# Minibinder variants against a nonstructural protein

The binder covered a surface of the target, a nonstructural protein, made up of two helical stretches and their adjoining loops. This patch mixed aromatic and aliphatic side chains with charged ones. The structures and all effects on binding came from computational prediction, so they are plausible estimates and not measurements.

Target sequence: MTPPTATQLAEEVKRLAAEYPDKQAACQYFESDTGEPCCIVGHALAKFGYTYADAAKRQWNTGVDVGELFHKGVIALGDGESYDLLDGLREVQSAQDDGLPWGEAVKALSE

Starting minibinder, 67 residues: SNPRKELDWTLRFARMLVEEGEVPSEQFLRYYAEVYRRYGRLLSPEERRLFEEGYREGVALYREAAR

Computed backbone of the complex, before any changes:
């Protein structure tokens, strides 16, 4: 598959946070028992075609932040995209892991 | 962005490349090289050695995986 760009991922993360601003999900990308996406980035990756099986096989379902996903080629930078967008996504993950609801965590992507 | 923050973020991956041997994507290697080109002058001698070693390891890992 063609990995989603950081912009594509950020757009979906913003959409999810707008739709479910009170949701809290300090969890892995996918639930291992059901295969359902769990954290906000996991939901966004699922929209672009990733599954629990993909995450487990390539060993990124837990303990792996967005920067590591870029290292592994799970997500990409499009033309003209910068590290700042990847860092913003990583900060969304950090805020979510600290227990902030999605509507607050997504503010890490604000300019 | 903050050059020191970007160097520190990339140095984490330099250590990963040297110590763990995870195969990097081609795009990650291009980004890594660009960070070094843009900000490498700010690195201490020890940081520069690690950054360069990490790049050599990353390229080797990538090339071996692509064979």
């Amino acid at each position: 598959m063609t990995p989603p760009t950081a912009t594509q991922l950020a757009e979906e993360v913003k959409r999810l946070a707008a739709e479910y601003p009170d949701k809290q999900a300090a969890c892995q990308y996918f639930e291992s028992d059901t295969g359902e996406p769990c954290c906000i980035v996991g939901h966004a990756l699922a929209k672009f075609g990733y599954t629990y099986a993909d995450a487990a096989k390539r060993q990124w379902n837990t303990g792996v932040d967005v920067g590591e996903l870029f290292h592994k080629g799970v997500i990409a930078l499009g033309d003209g995209e910068s590290y700042d967008l990847l860092d913003g996504l990583r900060e969304v993950q950090s805020a979510q892991d600290d227990g902030l609801p999605w509507g607050e965590a997504v503010k890490a992507l604000s300019e | 962005s903050n050059p020191r923050k970007e160097l520190d973020w990339t140095l984490r991956f330099a250590r990963m490349l040297v110590e763990e041997g995870e195969v990097p994507s081609e795009q990650f290697l291009r980004y890594y090289a660009e960070v070094y080109r843009r900000y490498g002058r700010l690195l201490s001698p020890e940081e520069r050695r690690l950054f360069e070693e990490g790049y050599r390891e990353g390229v080797a890992l990538y090339r071996e995986a692509a064979r």

In the starting model, the binder's first helix laid W9 and F13 against the target, while its K5 and R12 formed salt bridges. The following loop ran past target H71 and K72, and the second helix brought binder Q27, F28 and Y31 onto target F70. Each variant was made from the current lead, initially the starting design.

1. With F28L, the binder was predicted to bind far less tightly. F28, in its second helix, had rested against target F70 and H71, whereas the leucine variant could not be placed reliably. The smaller, nonaromatic side chain may have been a poor match for those two rings.

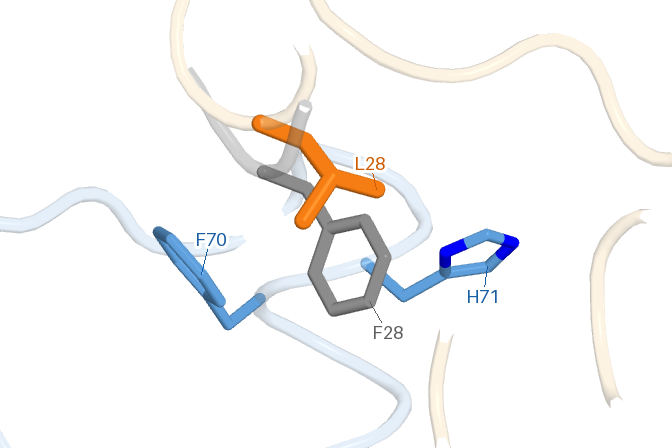
F28L beside target F70 and H71, with the old side chain in gray, the new one in orange and target residues in blue. Dashes in these pictures mark polar contacts in a single prediction; the text counts only contacts that most of the models share.

2. In this binder, Q27V sharply reduced predicted binding. The second-helix glutamine had touched target F70, A76 and L77 and hydrogen-bonded to the L77 backbone. A valine side chain cannot make that bond, which may be why no dependable binding mode emerged.

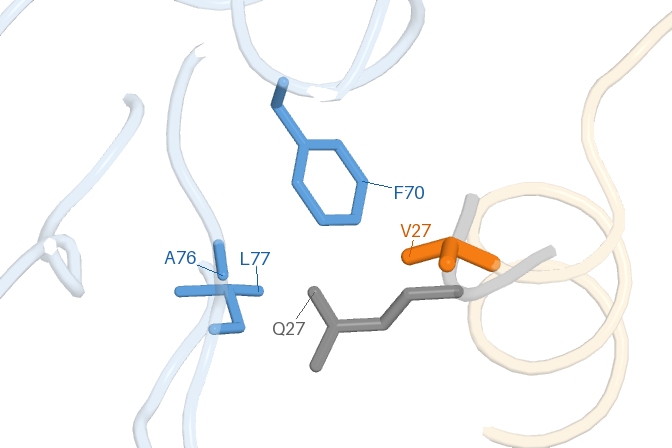
Q27V with target F70, A76 and L77.

3. Were E6G adopted, the target was expected to be held more weakly. E6, in the binder's first helix, had lain against target Y83, and with glycine the complex became uncertain. Removing the side chain presumably cost that contact and may also have loosened the helix.

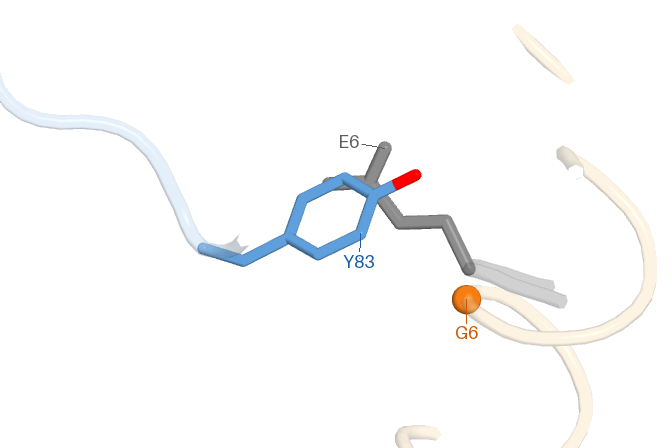
E6G next to target Y83.

4. W9F, compared with the current lead, was predicted to reduce affinity greatly. From the first helix, the tryptophan had covered target G67, F70, Y83 and L86. Phenylalanine is also aromatic, though smaller, but this variant gave no trustworthy arrangement from which to explain the loss.

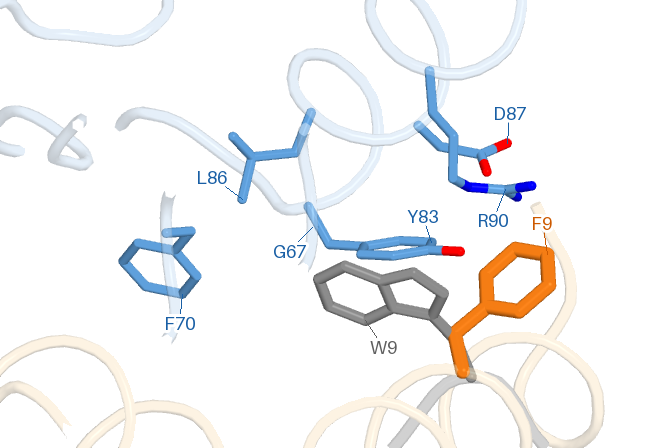
W9F laid onto the earlier design's pose, with target G67, F70, Y83, L86, D87 and R90.

5. With Q27N, the modelled binder appeared to bind far more tightly, and this variant became the current lead. Asparagine kept the hydrogen bond to the target's L77 backbone and the contact with A76, but no longer packed against F70 or L77. Binder P24 also gained a contact with target H71. The shorter amide may have let the neighbouring loop settle closer while preserving the bond.

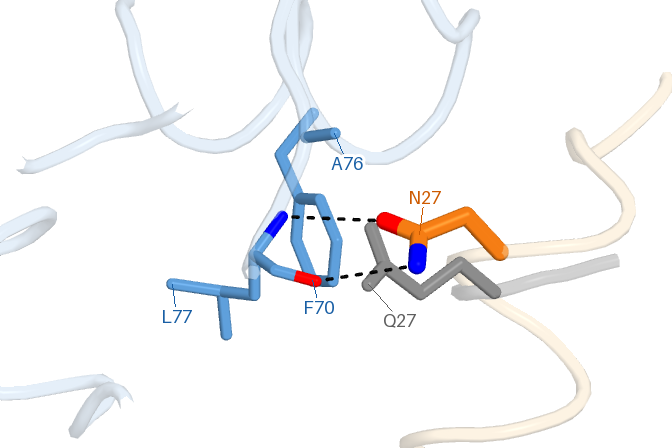
Q27N with target F70, A76 and L77.

6. In the new lead, E22Y strongly reduced computed binding. The loop glutamate had touched target H71 and formed a salt bridge with K72. Tyrosine stayed against H71 and hydrogen-bonded to it through the binder backbone, but lost the bridge. Its bulky ring may have suited this loop poorly.

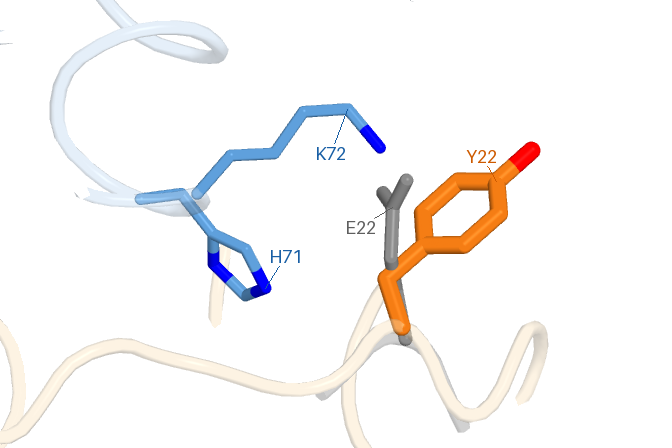
E22Y beside target H71 and K72.

7. Were E22S adopted, the target was expected to be held about equally tightly, so the lead was unchanged. Serine made the same contacts with target H71 as tyrosine had, and likewise lacked the bridge to K72. This suggested that the charge was dispensable and that tyrosine's drawback was its size.

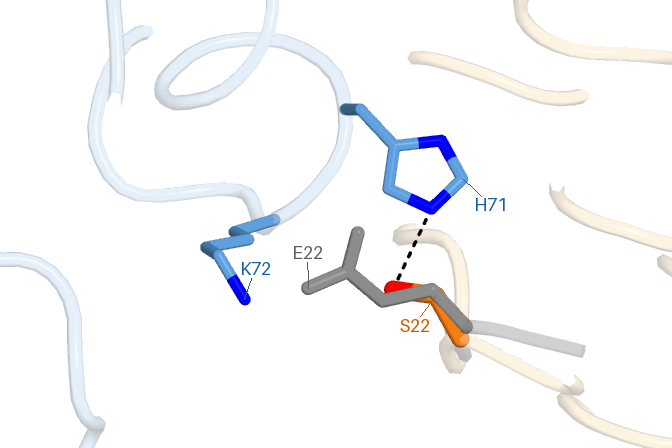
E22S beside target H71 and K72.

8. P24L, relative to the current lead, was predicted to lower affinity severely. The loop proline had leaned on target H71, and with leucine the binder's placement was unresolved. Proline restricts the backbone, so it may have held the loop in a shape that fitted the target.

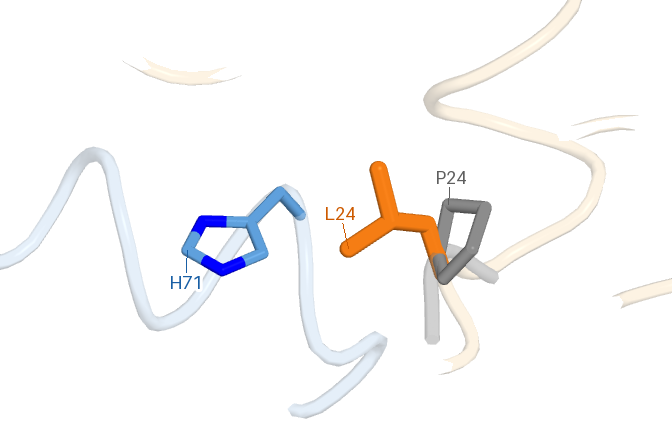
P24L next to target H71.

9. With F28W, the binder appeared in the model to bind less tightly. Tryptophan still met target F70 and H71, but binder R12 lost its salt bridge to target D65. The larger ring may have shifted the binder enough to disturb the first helix.

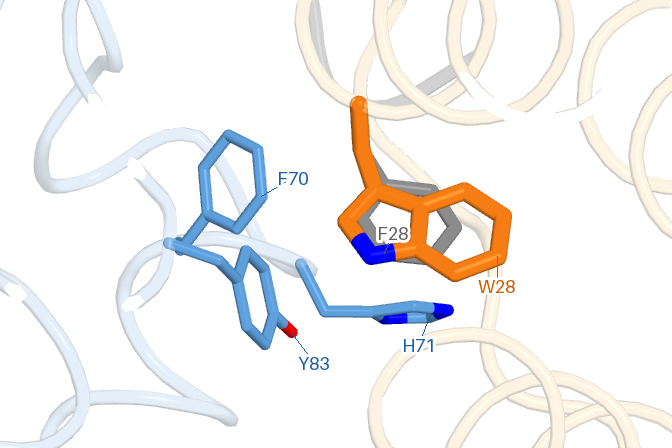
F28W among target F70, H71 and Y83.

10. In this binder, E22D left predicted binding about the same and was not carried forward. Aspartate kept the salt bridge to target K72 and exchanged packing against H71 for a backbone hydrogen bond. Binder R12 also came near the like-charged target R90. Any gains and losses apparently balanced.

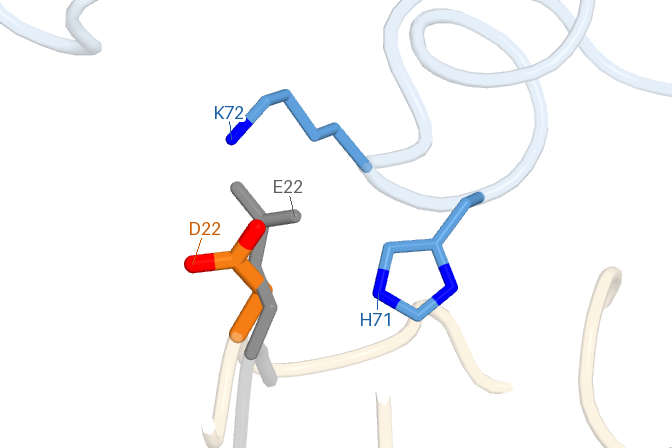
E22D beside target H71 and K72.

11. Were F13E adopted, the expected hold on the target was far weaker. The first-helix phenylalanine had covered target G67, E68 and H71, while glutamate offered only a hydrogen bond to H71. Binder E22 gained a backbone bond to that histidine, and binder R12 approached target R90. Lost packing and a new negative charge near target E68 probably outweighed the added bonds.

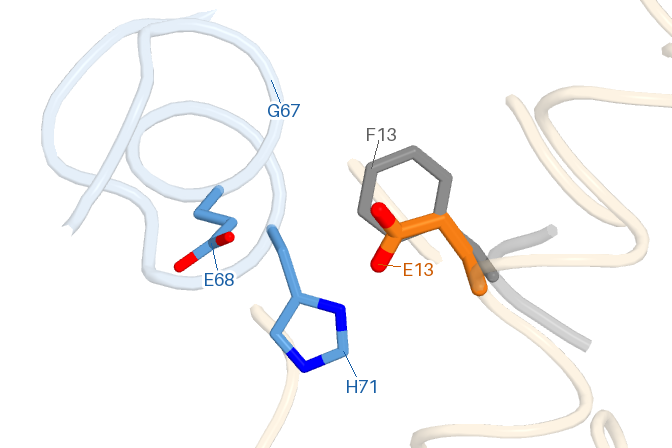
F13E with target G67, E68 and H71.

12. L17F, compared with the current lead, was predicted to reduce affinity by a large margin. Both side chains reached target H71 from the first helix, but in the variant binder K5 lay close to target R90, another positive charge. The ring may have been too bulky to sit there without displacing the helix.

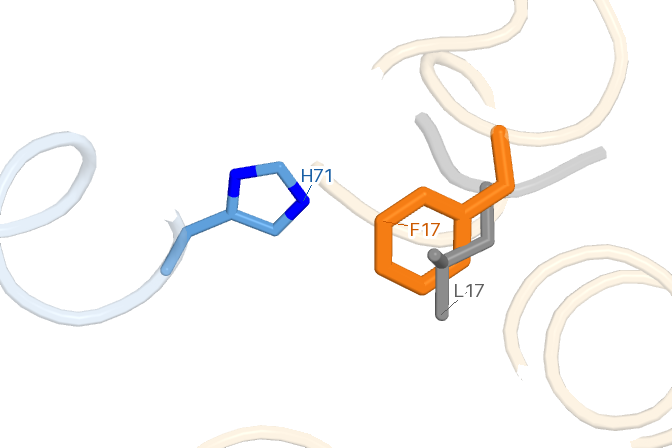
L17F next to target H71.

13. With S25Q, the binder was computed to bind far less tightly. The loop serine had shared a backbone-to-backbone hydrogen bond with target H71, and the glutamine variant yielded no convincing complex. That bond needs no particular side chain, so the contacts left the loss unexplained.

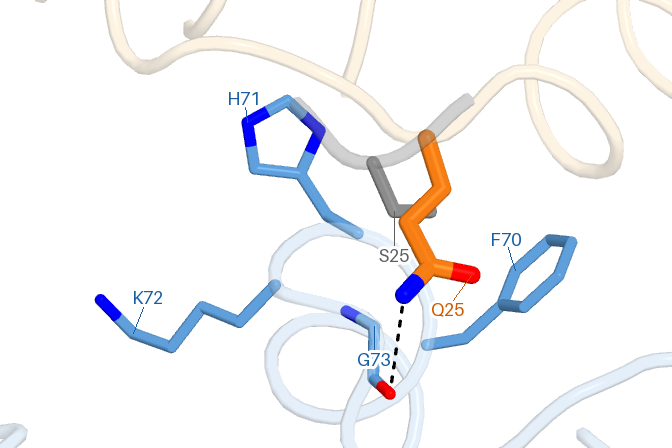
S25Q with target F70, H71, K72 and G73.

14. In this binder, L17I boosted predicted binding, and it joined Q27N in the current lead. Isoleucine kept the contact with target H71, and binder S25 gained a hydrogen bond to the backbone of target F70. A side chain of the same size but different branching may have seated the nearby loop better.

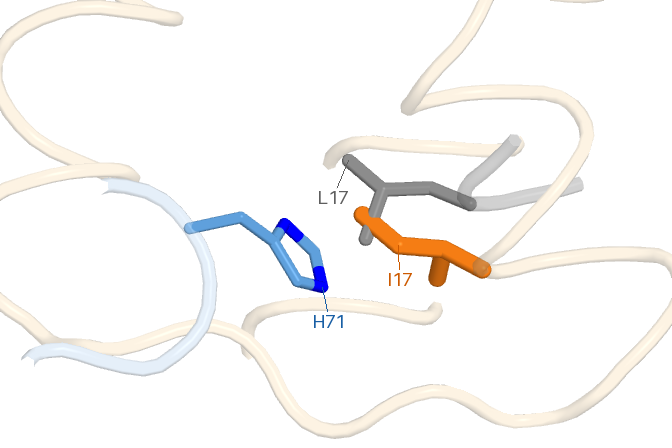
L17I next to target H71.

15. With W9F adopted in this background, the target was expected to be held far more tightly, and the substitution was carried forward. In the lead, the tryptophan had touched target G67, F70 and Y83, and phenylalanine reached L86 as well. The same substitution had fared far worse in the starting design, so Q27N, L17I or both presumably changed how the first helix met this patch.

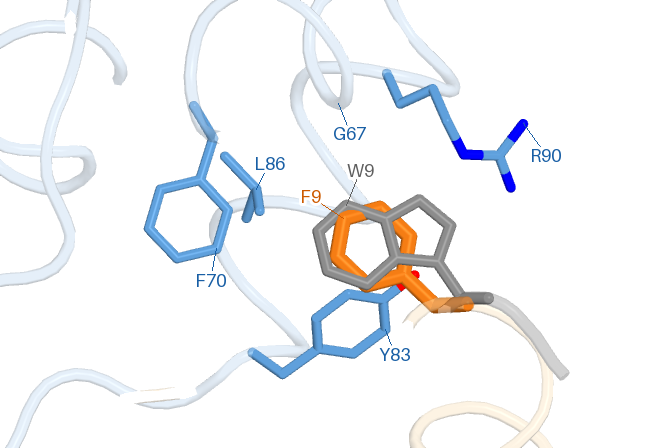
W9F among target G67, F70, Y83, L86 and R90.

16. N27I, set against the current lead, was predicted to reduce affinity. Isoleucine lay against target F70 and A76 but lost the hydrogen bond to the L77 backbone. Binder S25 gained a bond to the backbone of target G73, while binder K5 lost its packing against target Y83. As with valine, a nonpolar side chain seemed a poor replacement for the amide.

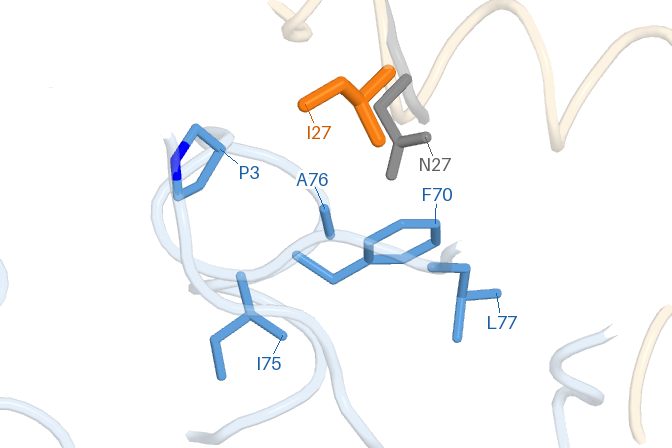
N27I with target P3, F70, I75, A76 and L77.

17. With S25H, the modelled binder appeared to bind about as tightly, and the lead stayed as it was. Histidine kept the backbone-to-backbone bond with target H71 and gave up serine's other bonds to the F70 and H71 backbone. New packing against target K72 and G73 may have compensated.

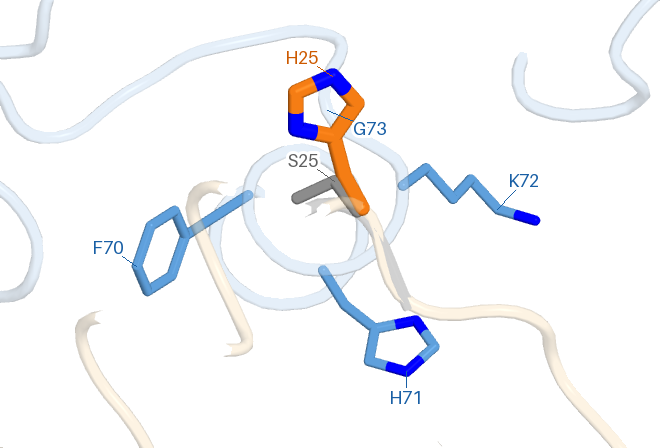
S25H with target F70, H71, K72 and G73.

The best design overall was W9F/L17I/Q27N. It had a confidently modelled interface and was predicted to bind far better than the starting design.

Final sequence: SNPRKELDFTLRFARMIVEEGEVPSENFLRYYAEVYRRYGRLLSPEERRLFEEGYREGVALYREAAR

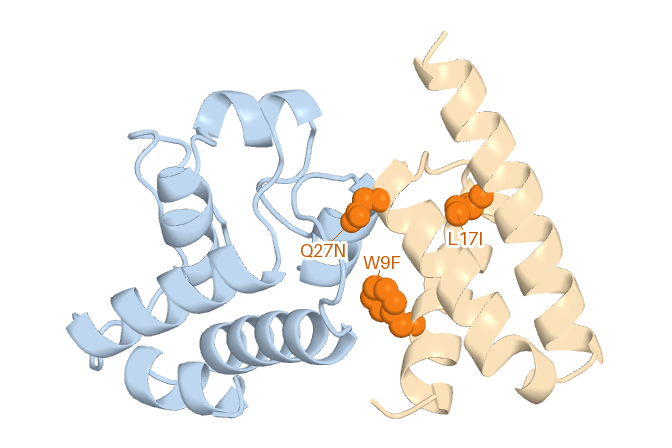
The whole final complex, with the target in pale blue, the binder in pale orange and the side chains of W9F/L17I/Q27N as orange spheres.

Taken together, the predictions favored a binder that surrounded target F70 and H71 with closely sized hydrophobic side chains: phenylalanine at binder positions 13 and 28, isoleucine at 17 and proline at 24. At binder position 9, facing target F70, Y83 and L86, phenylalanine was preferred to tryptophan, but only in the design already carrying L17I/Q27N. Position 27 did best with a short amide able to hydrogen-bond to the backbone of target L77. Binder K5 and R12 retained salt bridges to the target's acidic residues, although neither was varied.

Two positions in the binder's loop allowed some choice: 22 accepted glutamate, aspartate or serine but not tyrosine, and 25 accepted serine or histidine but not glutamine. Elsewhere in the binder, the predictions argued against larger side chains at 17 and 28, leucine at 24 or 28, glutamate at 13, branched nonpolar residues at 27 and glycine at 6.